# Design review of a minibinder against a peptidase M24 domain-containing protein

The target was a peptidase M24 domain-containing protein from an Atribacteria bacterium.

Target sequence: MVVTCAERYGLIVNLSRLVHFGEIAEELMDKLRAVAKVDASFITNTRPGKKVVDIFQEGIRTYGEVGYPGEWKLHHQGGATGYEARDYIATSKINEVVQPNQAFAWNPSIKGVKSEDTIIVNETENEIITDDPEWPKVEVEYNGEKISRPGILVEG

Starting binder sequence: DSKKFKEVIKKELKNFRKIIKNLKAIKKLVKDDDDKDSDFDPKYPMFQIVYRIRIDEDDDDDIDVEPKLTIKILDPDKKLIIELELDF

Computed backbone of the complex, before any changes:
Amino acid sequence: MVVTCAERYGLIVNLSRLVHFGEIAEELMDKLRAVAKVDASFITNTRPGKKVVDIFQEGIRTYGEVGYPGEWKLHHQGGATGYEARDYIATSKINEVVQPNQAFAWNPSIKGVKSEDTIIVNETENEIITDDPEWPKVEVEYNGEKISRPGILVEG
Amino acid sequence: DSKKFKEVIKKELKNFRKIIKNLKAIKKLVKDDDDKDSDFDPKYPMFQIVYRIRIDEDDDDDIDVEPKLTIKILDPDKKLIIELELDF
């Protein structure tokens, strides 16, 4: 019997959700829209053949665009997730190219909020495998396209 | 292969939603811990809930699922008050 990663197929799936009790200040909603736009830039650009370093750098630029140019330094931004001997985090020095059927979990953060789902990259589009259609969403625009990301569930 | 994992993920997302519905119990626990000093009322806490699911499959289609839940509770200044880890 050959013992390979194919025999012990595995995946680590990540998601994050936010719940707030009581009224949400507009400042917090602004942060949420900002981090959601950073996440949208990551997800949109994660396509087969793209260099992960380029995706990372576009996310960094998006942090600046939304008004939080230093926040990316406080956390890693995510990267490929899987079972294989090599899971990697996107950095300015990463030398990886996105492959079809690869899983990614991006997790940009701004103090108080974050946006994180796991996607599967395929030849035509990304599939957000952790999406919950009943969760509240925020809509952001990235490169002229409207993209929905998980919002904050408000409880009384 | 990927179909099996998607079905497992769907099941775990349902479990995650049940946990979310029980967050009121967790909020009450935080409130009870605050009875010692001030009238701290967590009416503005933010819960960041991180769900991590490790899914393994061997050749016999045995699927092992190891969910892990991290709940971070933040005050209005977005400072961490409490971090809870739950293994299922």

All structures and binding outcomes described here came from computation, and none was measured.

1. The binder's Asp56Asn variant had an estimated affinity close to that of the starting design, which remained the parent. Asp56, in the binder's first strand, only grazed the target's Tyr9, Gly10 and Tyr83, and asparagine did the same. The charge appeared to matter little at such a marginal contact.

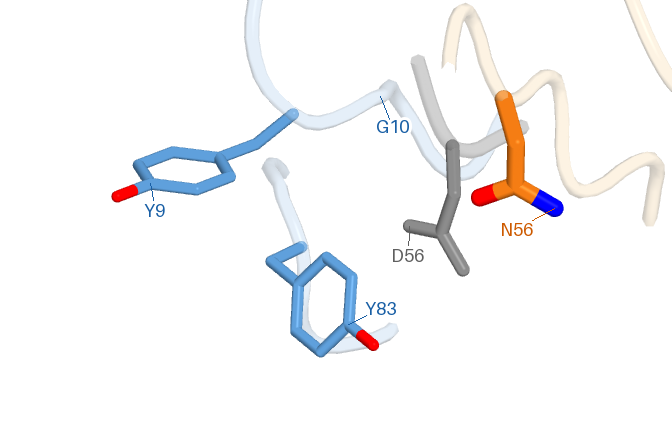
Asp56Asn beside target Tyr9, Gly10 and Tyr83, with the old side chain gray, the new one orange and target residues blue, as in all close-ups. Here and below, any dashes link polar atoms that lie close in one sampled model; some don't hold up in repeat predictions, and the text doesn't count them.

2. With Ile9Lys/Lys27Glu, predicted binding fell steeply, and the parent was kept. In the binder's first helix, Ile9 had packed against target Val13 and Ile129, and Lys27 against target Phe21. The variant had no reliable pose. A charge among those aliphatic side chains was a plausible cause, although the charge reversal at 27 could also have contributed.

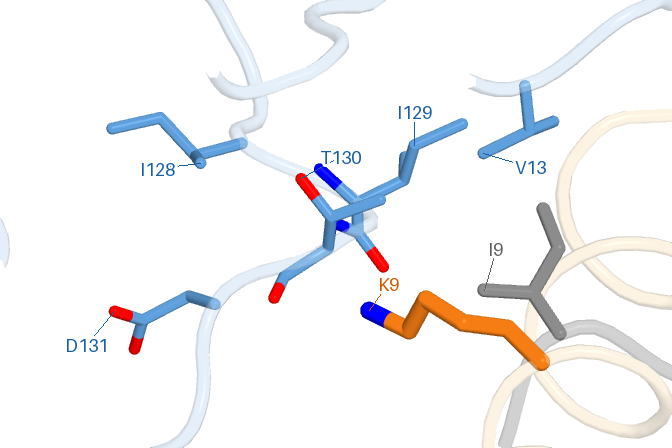
Ile9Lys overlaid on the parent's pose, with target Val13, Ile128, Ile129, Thr130 and Asp131.

3. Arg52Tyr left modelled affinity lower than before and was dropped. From the first strand, Arg52 had rested on target Ile12 and hydrogen-bonded to target Asn14. The tyrosine variant could not be placed with confidence, but a rigid ring may have been less able to make both contacts than a flexible polar chain.

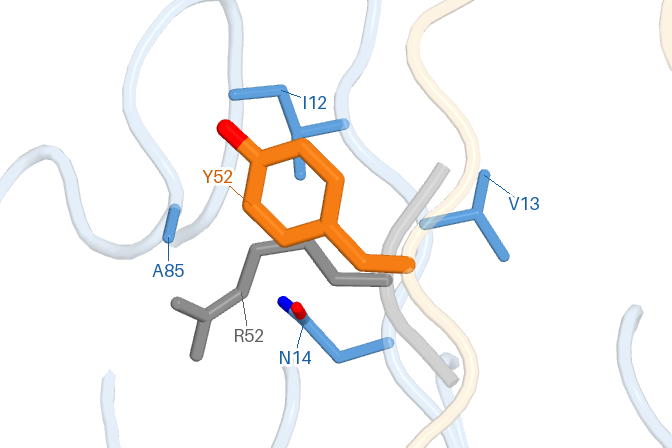
Arg52Tyr with target Ile12, Val13, Asn14 and Ala85.

4. Lys24Asn/Leu74Asn was predicted to make little difference to binding, so the parent stood. Helix position 24 still packed against target Phe21, while position 74, in the second strand, gave up a faint contact with target Gly112. Binder Pro45 gained contacts with target Leu18, Leu28 and Gly112 as binder Met46 lost those with target His20 and Leu28, changes that may have offset each other.

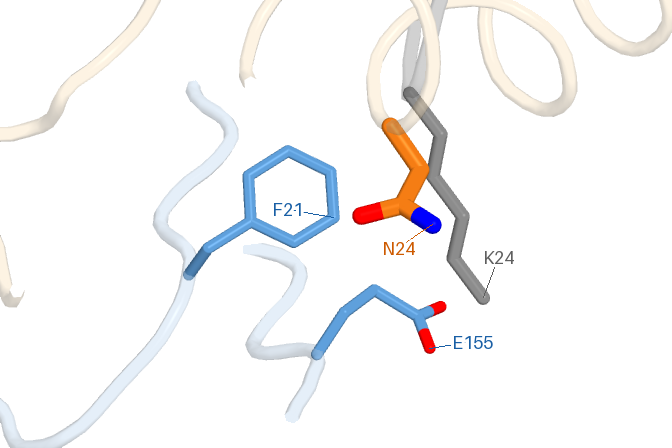
Lys24Asn with target Phe21 and Glu155.

5. The Ser2Leu/Ile55Met variant had a higher estimated affinity and became the parent. Met55 kept the strand's backbone hydrogen bond to target Leu11 and added packing against target Leu11 and Val13, probably through its longer reach. Binder Ile9 also gained contact with target Thr130, and binder Ile53 with target Val13. Helix position 2 had no consistent contact with either side chain here, so methionine was the likelier contributor, though it was never tested alone.

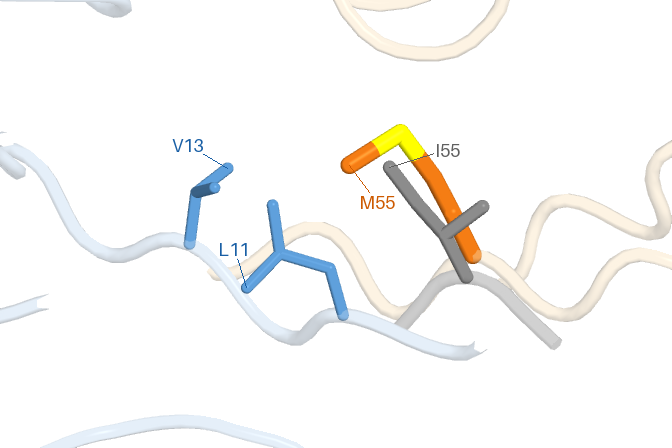
Ile55Met with target Leu11 and Val13.

6. With Gln48Arg, computed binding dropped sharply, and the mutation was discarded. Gln48, in the first strand, had lain against target Leu18 and Lys114 and hydrogen-bonded to the backbone of target Gly112. No dependable pose emerged for the variant. Arginine probably suited that hydrogen bond poorly, and it would have brought a positive charge near the target's lysine.

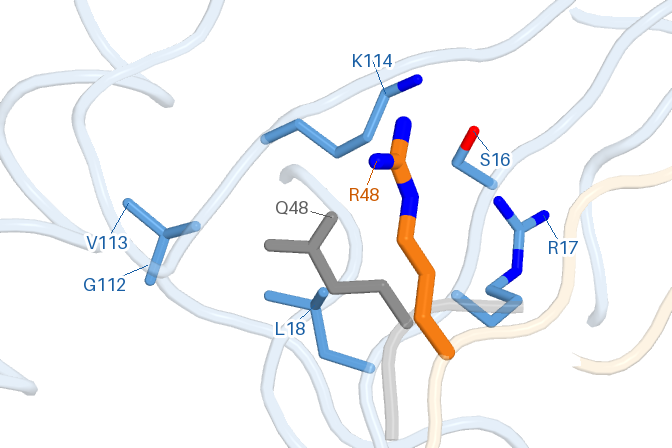
Gln48Arg overlaid on the parent's pose, with target Ser16, Arg17, Leu18, Gly112, Val113 and Lys114.

7. Tyr44Asn left modelled affinity higher than before and was carried forward. In the loop leading into the first strand, Tyr44 had packed against target His20 and Gly22. Asn44 kept only the His20 packing but added a hydrogen bond to that residue involving the backbone. The smaller side chain may have let the loop settle into a better bonding geometry.

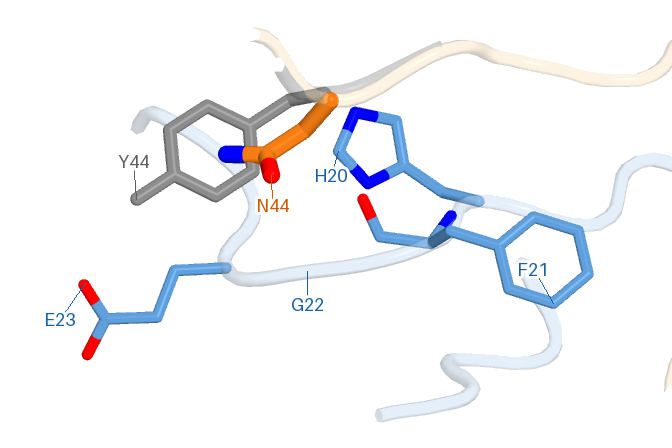
Tyr44Asn with target His20, Phe21, Gly22 and Glu23.

8. Lys6Asn was predicted to reduce binding and was not kept. From the first helix, Lys6 had formed a salt bridge with target Glu127 and leaned on target Ile129. Asparagine scarcely reached either, suggesting that the position benefited from both length and positive charge.

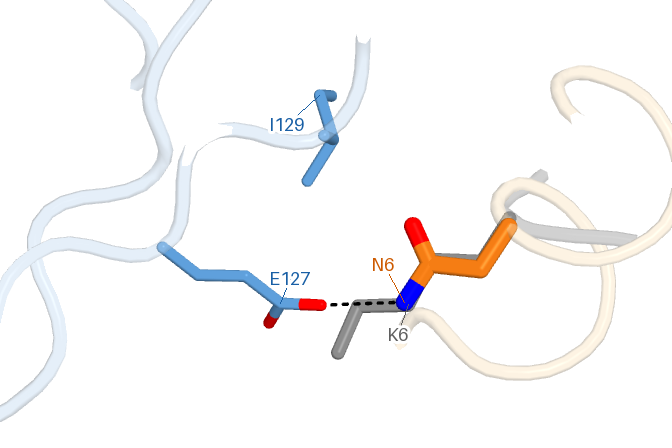
Lys6Asn with target Glu127 and Ile129.

9. The Arg54Pro variant's estimated affinity was far below the parent's, and it was set aside. Despite lying near the like-charged target Arg8, Arg54 had packed against target Ile12 and hydrogen-bonded to the backbone of target Tyr83. The variant had no trustworthy pose. Proline lacks a backbone NH and fits strands poorly, so beyond removing those contacts it probably distorted the strand that paired with the target.

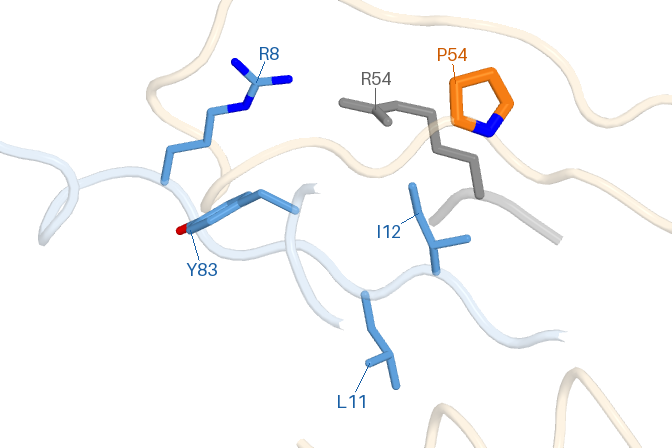
Arg54Pro overlaid on the parent's pose, with target Arg8, Leu11, Ile12 and Tyr83.

10. With Lys27Arg/Arg52Gln, predicted binding rose, and this variant became the parent. Gln52 preserved the packing on target Ile12 and the hydrogen bond to target Asn14. It lost contact with target Ala85 but removed a positive charge from beside target Arg86. In the helix, Arg27 only brushed target Phe21, where lysine had packed. Relief of repulsion at 52 was a reasonable explanation, but neither mutation was isolated.

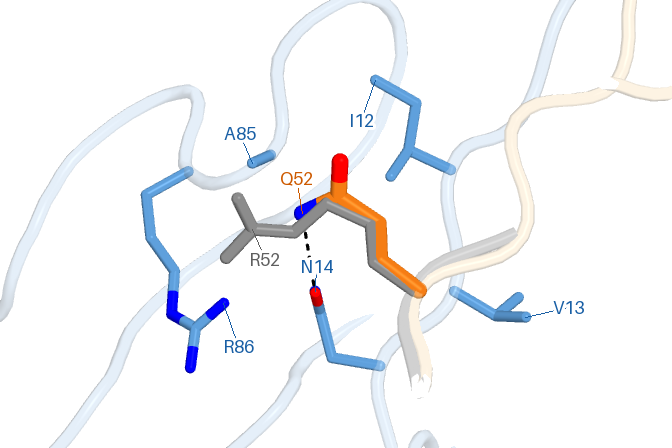
Arg52Gln with target Ile12, Val13, Asn14, Ala85 and Arg86.

11. Glu57Leu/Asp59Met left modelled affinity about where it was, and the parent was retained. At the end of the strand, Leu57 kept the backbone hydrogen bond to target Tyr9 and added packing against it. Loop position 59 made no lasting contact before or after, and binder Leu74 lost its contact with target Gly112. Extra hydrophobic surface at this edge seemed to offer little.

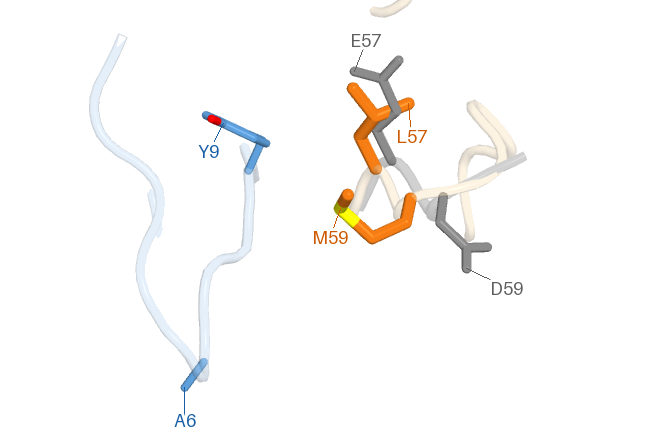
Glu57Leu/Asp59Met with target Ala6 and Tyr9.

12. Ile49Asp/Ile53Gln was predicted to weaken binding greatly and was dropped. These strand residues had made backbone hydrogen bonds to target Arg17 and Val13, respectively, and Ile53 had also packed against that valine. The variant could not be positioned reliably. Replacing two strand-favoring hydrophobic residues with polar ones may have undermined both the pairing and the packing, though their separate effects were unknown.

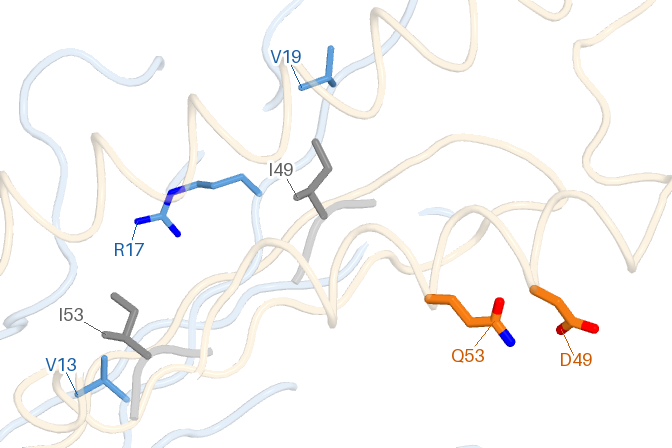
Ile49Asp/Ile53Gln overlaid on the parent's pose, with target Val13, Arg17 and Val19.

13. The Asp1Arg/Leu13Ala variant had a lower estimated affinity than the parent, which stayed in place. Helix residue Leu13 had packed against target Leu15 and Thr130, and alanine reached neither. The N-terminal mutation removed only a glancing contact with target Tyr9, so the lost leucine packing was the likelier cause. A new salt bridge between binder Arg17 and target Glu134 did not compensate.

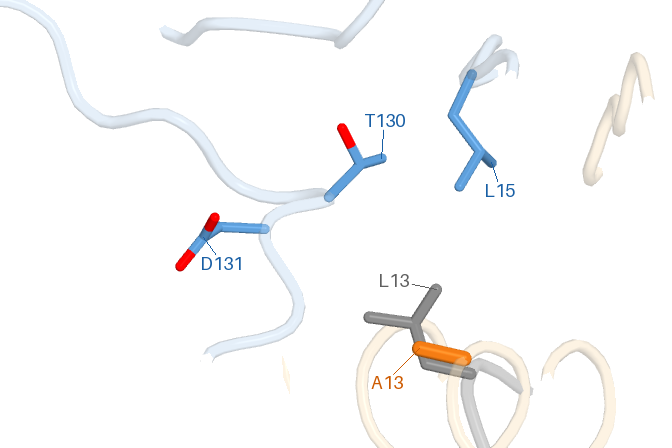
Leu13Ala with target Leu15, Thr130 and Asp131.

14. With Lys79Asn, computed binding rose, and the variant became the parent. Lys79, in a binder loop, had made no stable contact, whereas Asn79 hydrogen-bonded to target Lys111. A neutral amide probably made a better neighbor for that lysine than another positive charge. Binder Phe16 also gained packing against target Leu15.

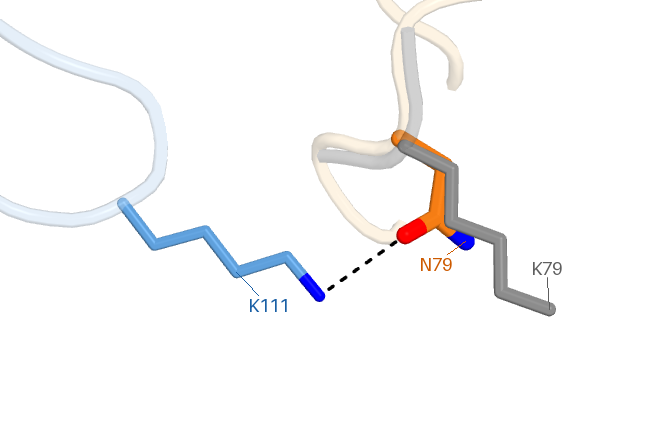
Lys79Asn with target Lys111.

15. Met46Leu left modelled affinity essentially unchanged and was not adopted. At the start of the first strand, Met46 had packed against target Leu18, His20, Leu28 and Ile152. Leucine kept the His20 and Leu28 contacts and traded the others for target Gly112, so this largely hydrophobic site appeared to accept either shape.

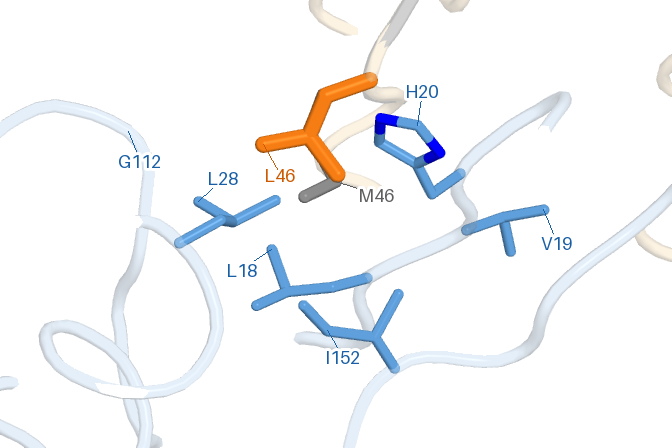
Met46Leu with target Leu18, Val19, His20, Leu28, Gly112 and Ile152.

16. Phe47Met/Gln48Arg was predicted to reduce binding severely, and the parent stood. Met47 kept the backbone hydrogen bond to target Val19 and the packing on target Phe21, but no longer packed against the valine. Arg48 still touched target Leu18, but lost the hydrogen bond to target Gly112 and sat near target Lys114, supporting the explanation for variant 6. Binder Leu13 and Phe16 lost contact with target Leu15, and binder Leu74 with target Gly112, while binder Arg17 gained a salt bridge to target Glu134.

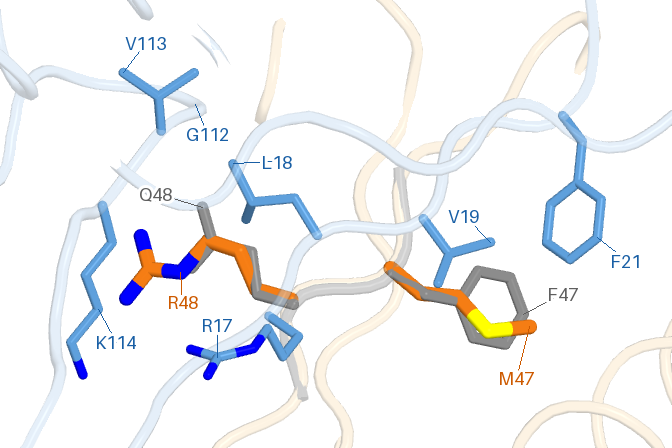
Phe47Met/Gln48Arg with target Arg17, Leu18, Val19, Phe21, Gly112, Val113 and Lys114.

17. The Phe47Met variant had a lower estimated affinity than the parent and was discarded. The decline was smaller than in variant 16, suggesting that both mutations had cost something there. Methionine again packed against target Phe21 but not Val19, where the ring had covered both. Binder Phe16, Ile20 and Arg54 also lost contacts with target Leu15, Val19 and Tyr83, respectively, and the salt bridge to target Glu134 reappeared without offsetting these losses.

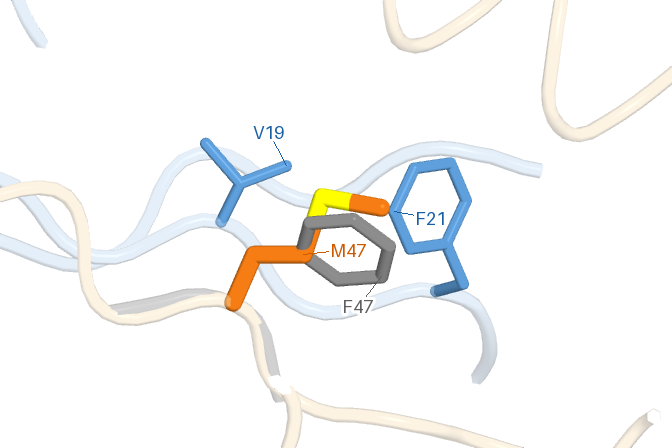
Phe47Met with target Val19 and Phe21.

18. With Asp56Gln, predicted binding stayed level, and the parent was kept. Glutamine skimmed target Arg8, Tyr9 and Gly10, where aspartate had skimmed Tyr9, Gly10 and Tyr83. As in variant 1, this strand side chain seemed to contribute little.

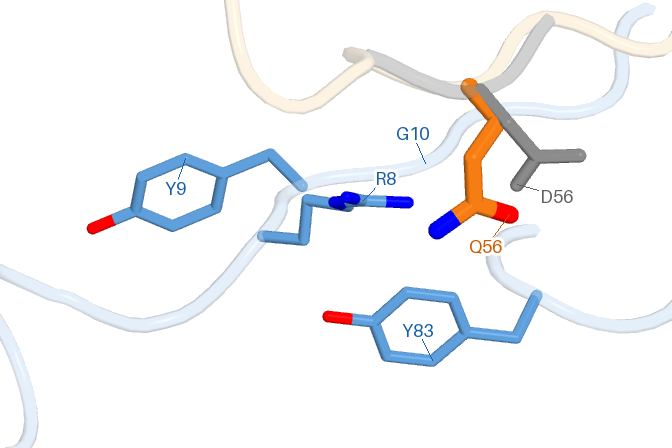
Asp56Gln with target Arg8, Tyr9, Gly10 and Tyr83.

The best design overall was variant 14, which carried Ser2Leu/Lys27Arg/Tyr44Asn/Arg52Gln/Ile55Met/Lys79Asn. Its predicted binding was far stronger than that of the starting design, and its interface was modelled with confidence. In this final complex, binder Leu2 also packed against target Ile120.

Final binder sequence: DLKKFKEVIKKELKNFRKIIKNLKAIRKLVKDDDDKDSDFDPKNPMFQIVYQIRMDEDDDDDIDVEPKLTIKILDPDKNLIIELELDF

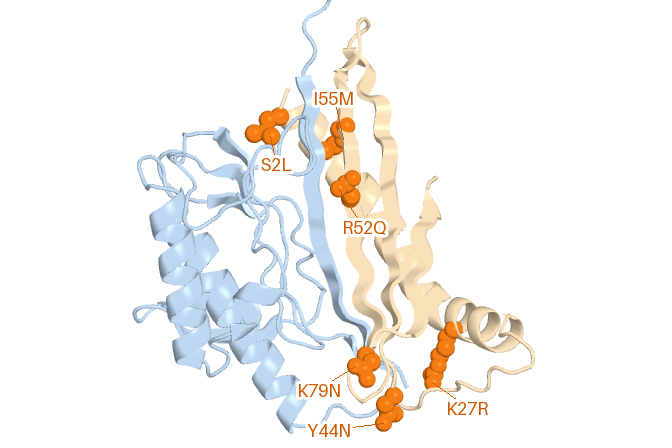
The whole final complex, with the target pale blue, the binder pale orange and the side chains that differ from the start as orange spheres.

The predictions favored a binder that paired a strand with the target's Tyr9 to Phe21 stretch, through backbone hydrogen bonds from the odd-numbered binder positions 45 to 57. The side chains along that face were mostly hydrophobic, with an aromatic ring at 47 spanning target Val19 and Phe21, isoleucines at 49 and 53, and methionine at 55 reaching target Leu11 and Val13. The helix alongside extended this packing through Ile9, Leu13, Phe16 and Ile20, while its Lys6 and Arg17 formed salt bridges with target Glu127 and Asp132. Several of these preferences rested on paired mutations or on contacts alone.

Elsewhere, the predictions favored neutral amides: Gln48, Gln52 and Asn79 on the binder, near target Lys114, Arg86 and Lys111, respectively, and Asn44 beside target His20. Binder position 46 accepted methionine or leucine, and positions 24, 56, 57, 59 and 74 tolerated the changes tried. The predictions argued against proline within the pairing strand, arginine at 48, tyrosine at 52 and loss of the lysine at 6. Less directly, they argued against charged, polar or shortened side chains in the hydrophobic contact.